# Reshaping a minibinder against GldH

A phenylalanine juts from the first turn of a greasy helix in GldH, a gliding motility lipoprotein from Bacteroidales. That helix and a nearby cluster of arginines form the site for a 63-residue, three-helix minibinder.

The target, possibly one domain of the full protein: MTILRTPTFIAAVSILLSLTGCNEHVIYHSYRHVPEQGWNSRDTFTFDIDTVRTAATYQFALGLRSTDSYPYTVIWLAVEREFSHPDTLHRDTVKCQLMDSVTHRMGKGIYMYQYDVPLSPMTLHRRQTGQVRIIHLMQREVLPGIHDVGVLISR

The starting binder: PNFLSDDEADAMLERILDAMERNGFITSSERSAIKKAWDYVDDDNRDKALYMLAQLLIAELQQ

Every structure and outcome here comes from prediction, and nobody has measured binding. Each mutant is built on the template, the best design so far, and replaces it only by scoring above it. Mutations always refer to the binder.

## V41I + E60K

Binder V41 rests against target L16, while E60 pairs with target R5 and hydrogen-bonds to T8. The mutant scores below the template and cannot be placed reliably. A lysine facing R5 may be repelled, though the bulkier I41 could also contribute.

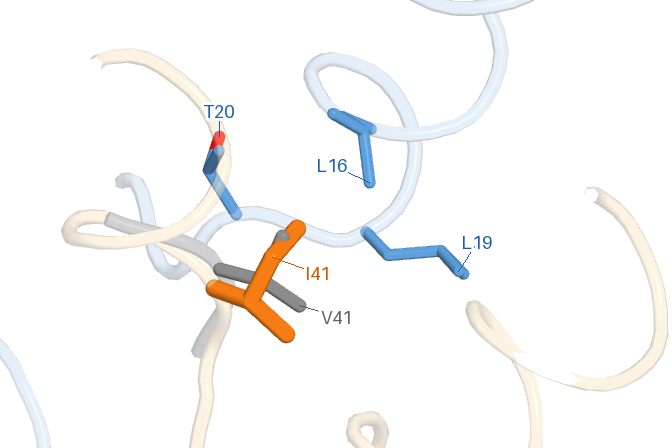
V41I near target L16, L19 and T20, with the old side chain gray, the new one orange and target residues blue. These views use one predicted model apiece and draw its polar contacts as dashes; some don't hold up in repeat predictions, and the text doesn't count them.

## I26Y + I34H + M52V

Both isoleucines touch the target's phenylalanine, F9, and M52 meets target I15. This combination is expected to hurt badly, and its position on the target is uncertain. Larger, more polar rings probably fit poorly around F9.

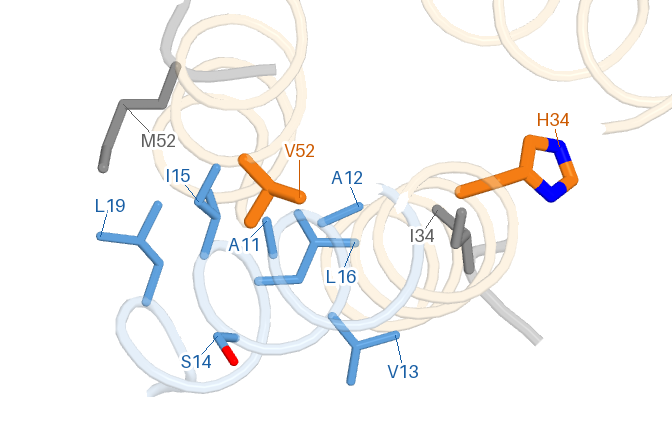
I34H and M52V overlaid on the template's pose, near target A12, I15 and L16.

## A33I + A37L

These helix 2 alanines face target F9 and L16, respectively. The mutant scores far above the starting design and becomes the template. I33 stays against F9, while L37 spans target V13, L16 and L17. The longer side chains likely cover greasy surface that alanine leaves exposed.

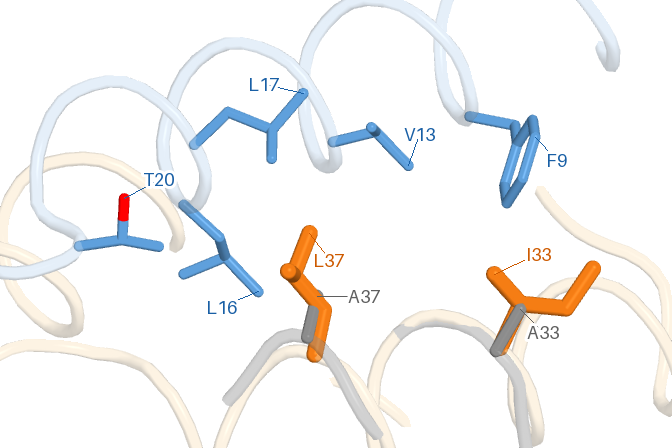
A33I and A37L alongside target F9, V13, L16 and L17.

## P1M + K48I

P1 has no lasting contact with the target, and K48 lies against target L19. The pair is expected to hurt. I48 still meets L19 and M1 finds no partner, so the contacts offer no explanation.

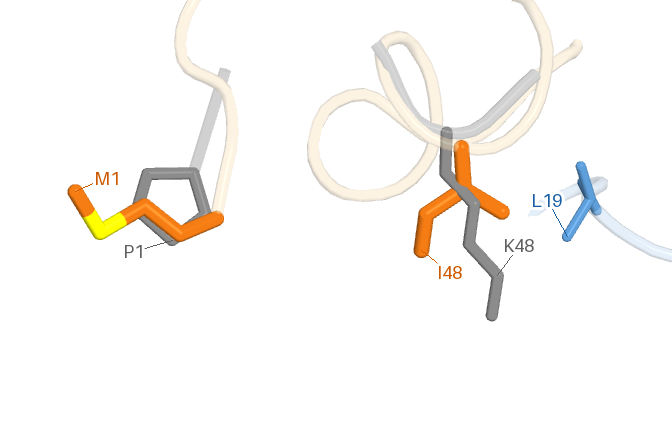
K48I and P1M, with target L19.

## N23H + L53E + L56I

N23 makes no regular contact, but in helix 3, L53 touches target A12 and I15, and L56 covers those plus T8 and A11. The score falls far below the template's, with no dependable placement. Burying a glutamate against a hydrophobic helix is a plausible cause.

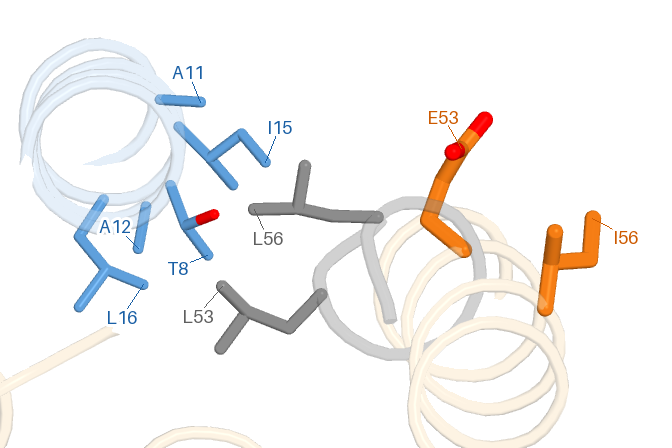
L53E and L56I overlaid on the template's pose, near target T8, A12 and I15.

## I34V + Y40T

I34 bridges target F9 and A12, and Y40 leans on target A55. Shrinking both is expected to hurt considerably. V34 no longer reaches A12, T40 only grazes the target, and binder D39 loses its salt bridge to target R126. Either mutation could be responsible.

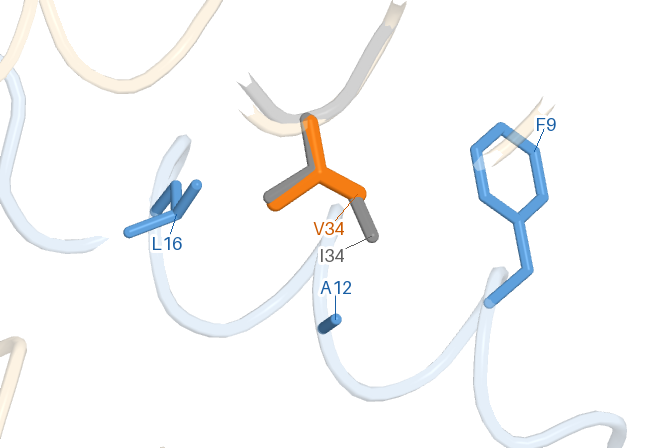
I34V near target F9, A12 and L16, with the template overlaid on the mutant's pose.

## D39E + Y40T

D39 forms a backbone hydrogen bond with target A55 and a salt bridge with R126, while Y40 also contacts A55. This mutant lands far below the template. T40 hydrogen-bonds to target T20, but E39 merely brushes its partners, and binder D10 loses R126 too. The charged patch appears disturbed.

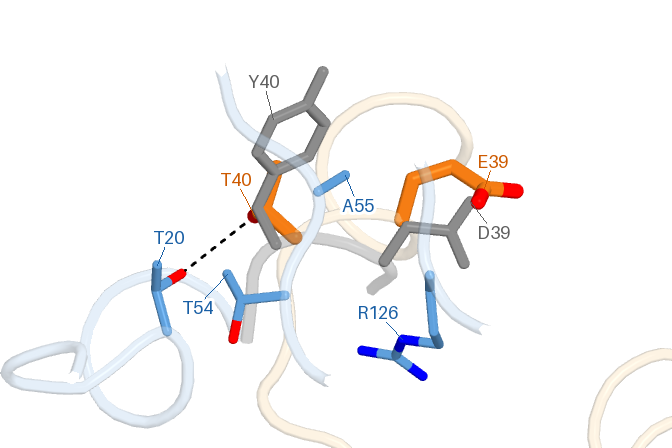
D39E and Y40T near target T20, T54, A55 and R126.

## D39E + D44E

D39 holds target A55 and R126, whereas loop residue D44 only skims target H25. Lengthening both acids is expected to hurt a great deal. E39 keeps the backbone bond but trades R126 for target H125, and E44 has no stable partner. The lost salt bridge may matter.

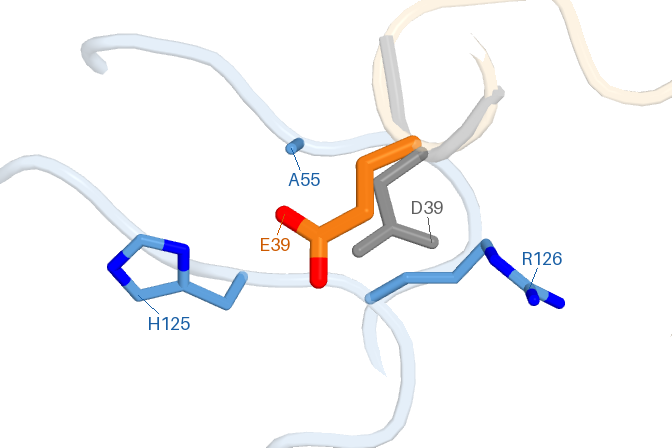
D39E near target A55, H125 and R126.

## L37F + L53F + L56M

Together, these leucines cover the target helix from T8 to L17. The mutant scores far below the template, and the model cannot settle on a placement. All three replacements are hydrophobic, so shape is the likelier problem, perhaps crowding by the rings.

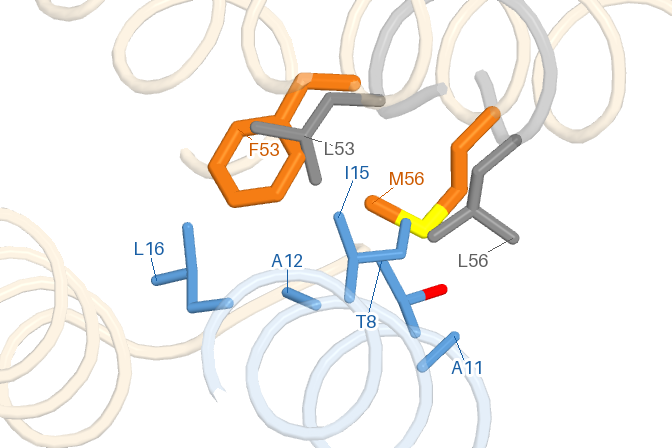
L53F and L56M near target T8, A12, I15 and L16.

## D44E + E60S

D44 skims target H25, and E60 both rests against and hydrogen-bonds to target T8. The changes are expected to hurt substantially. E44 still skims H25, and S60 keeps only the hydrogen bond. Binder I26, L37 and V41 each lose a contact, suggesting a looser fit along the target helix.

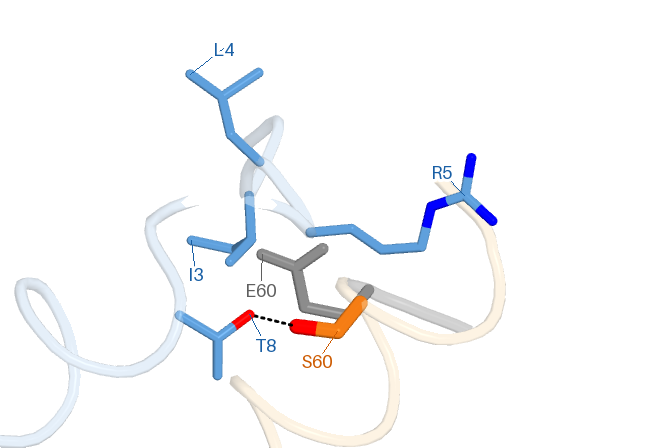
E60S near target R5 and T8.

## F25L + D39E

F25 touches target T8, and D39 engages target A55 and R126. This one scores below the template. L25 retains T8, and E39 stays near R126 without forming the salt bridge, which may account for the drop.

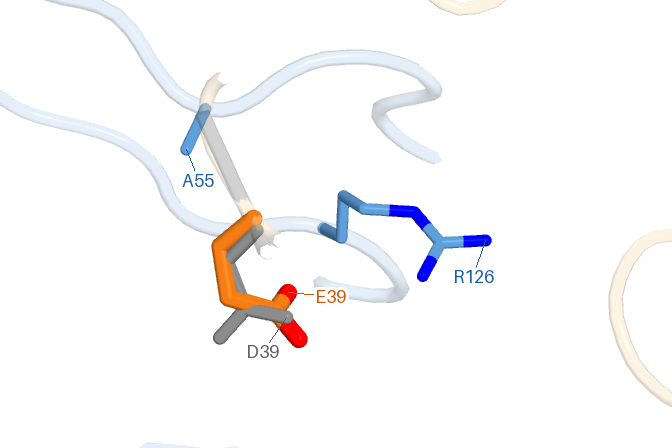
D39E beside target A55 and R126.

## L37A + Y40T

L37 spans target V13, L16 and L17, while Y40 meets target A55. The result is far below the template. A37 reaches only L16, and T40 makes glancing contacts. The lost coverage fits the idea that position 37 needs a larger side chain, although Y40T complicates the comparison.

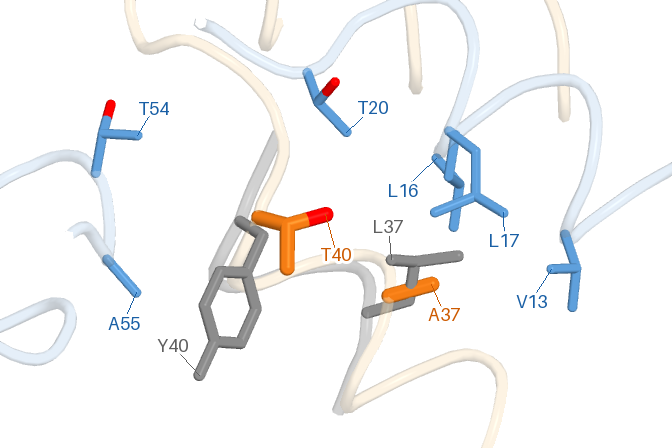
L37A and Y40T near target V13, L16, L17 and A55.

## D39E + D43E + M52A

D39 pairs with target R126, D43 engages target R53, T54 and R155, and M52 touches target I15. The trio is expected to help and becomes the template. Here E39 keeps its salt bridge, and A52 still meets I15. E43 holds T54 and R155 but no longer pairs its charge with R53.

Binder D44 and N45 gain hydrogen bonds to target H25 and L19, respectively. The loop may sit better, though no single mutation can take the credit.

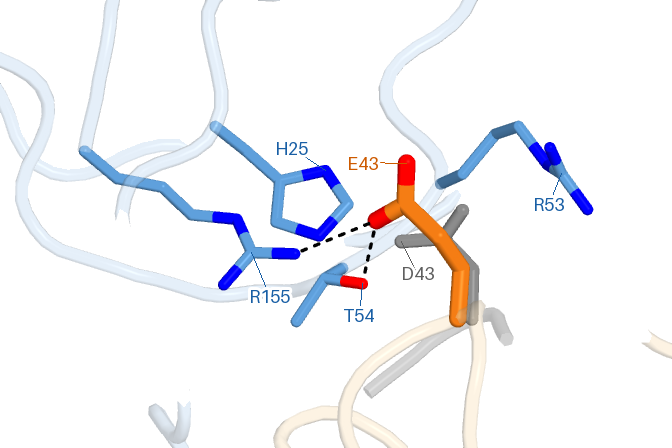
D43E among target H25, R53, T54 and R155.

## E39F + A52S

E39 holds target A55 and R126, and A52 contacts target I15. The mutant scores well below the template. S52 stays against I15, but F39 loses both the backbone bond and the salt bridge. Removing an acid beside the arginines is the likelier cost.

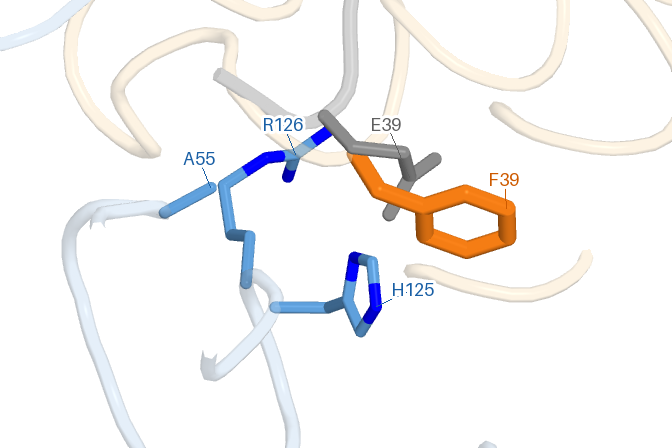
E39F near target A55, H125 and R126.

## E43D + R46T

E43 engages target R53, T54 and R155. Binder R46 hydrogen-bonds to the backbone of target R53 and lies against R126, despite their like charges. Replacing both is expected to hurt sharply. D43 loses R155 and its backbone bond to T54, while T46 loses touch altogether. R46's contacts may be worth the repulsion.

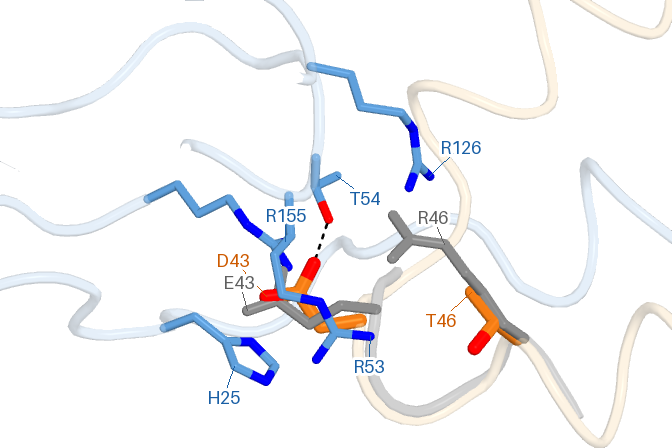
E43D and R46T near target R53, T54, R126 and R155.

## D7Y + I33E + L53M

D7 pairs with target R127, I33 touches target F9, and L53 meets target A12. The mutant scores about level with the template, which stays. Y7 gives up the salt bridge, E33 still touches F9, and M53 extends to target I15 and L16. Gains and losses may cancel, or these positions may be tolerant.

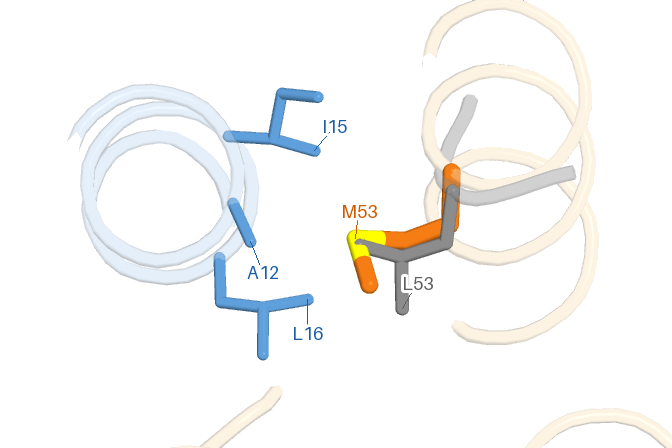
L53M near target A12, I15 and L16.

## E43W + D44S + N45G

These loop residues hydrogen-bond to target T54, H25 and L19, respectively, and E43 also pairs with R155. The rewritten loop scores far below the template. W43 keeps target R53 and the backbone bond to T54, but the other polar links disappear, probably leaving the loop poorly anchored.

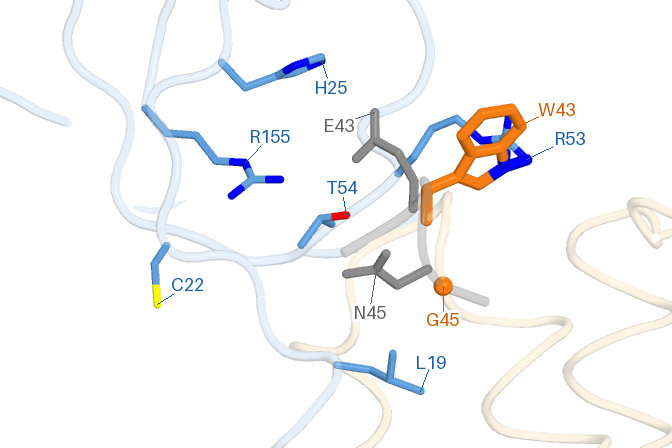
E43W and N45G near target L19, H25, R53, T54 and R155.

## E39D + Y40T

E39 holds target A55 and R126, and Y40 leans on A55. This pair is expected to help and becomes the template. D39 preserves the backbone bond and salt bridge, T40 only grazes the target, and binder V41 regains target L19.

Every earlier mutant carrying Y40T scored far below its template, but each had a different companion mutation and background. Threonine's value may depend on its surroundings, or the gain may come from restoring aspartate.

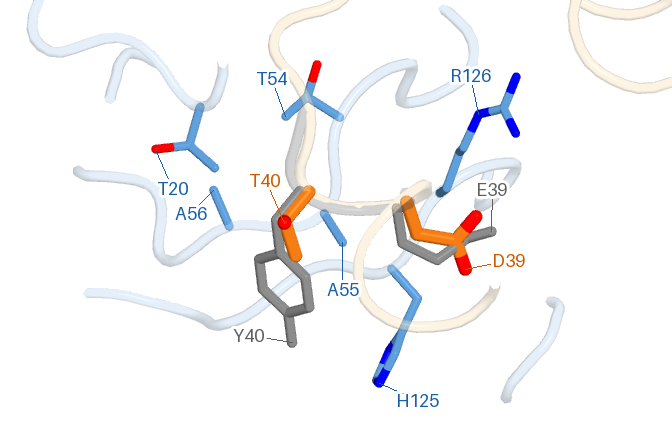
E39D and Y40T near target T20, T54, A55 and R126.

## D39E + D42G

D39 engages target A55 and R126, while D42 makes a backbone bond with target L19 and a salt bridge with R155. The pair is expected to hurt heavily. E39 keeps its contacts, and G42 retains only the backbone bond. Losing a charge and making the loop more flexible could both contribute.

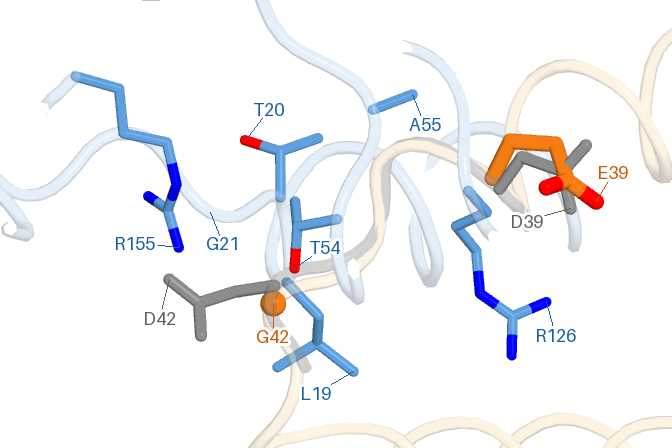
D42G and D39E near target L19, A55, R126 and R155.

## What GldH wants from a binder

The best design carries A33I + A37L + Y40T + D43E + M52A and scores far above the start, with a confidently predicted interface.

Its sequence: PNFLSDDEADAMLERILDAMERNGFITSSERSIIKKLWDTVDEDNRDKALYALAQLLIAELQQ

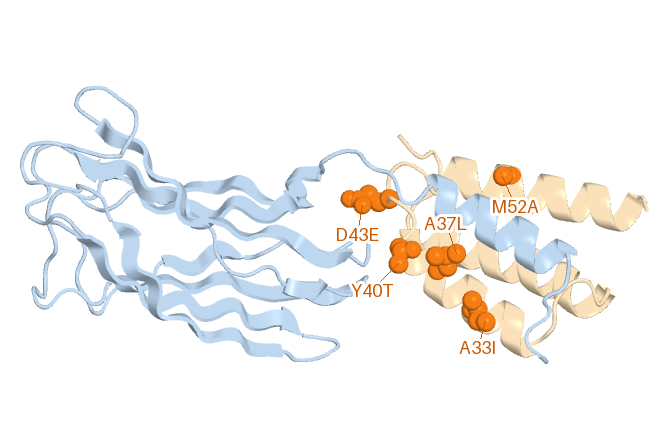
The final complex, with the target pale blue, the binder pale orange and side chains that differ from the start as orange spheres.

Along the target helix, the predictions favor well-fitted aliphatic side chains: binder I26 and I34 around target F9, L37 across V13, L16 and L17, and L56 over T8 to I15. Alanine suffices at binder position 52, and position 33 appears more forgiving than 34.

At the arginines, they favor acids: binder D39 for target R126, and D42 and E43 for R155. Glutamate can serve at 39, but holds the salt bridge less consistently. Binder D44, N45 and R46 add hydrogen bonds nearby, and E60 meets target T8 at the other end.

Because mutations came in groups, these preferences are inferences. The predictions argue against crowding the target helix with new rings, burying a charge at binder position 53, and stripping acids or hydrogen-bonding side chains from positions 39 and 42 to 46.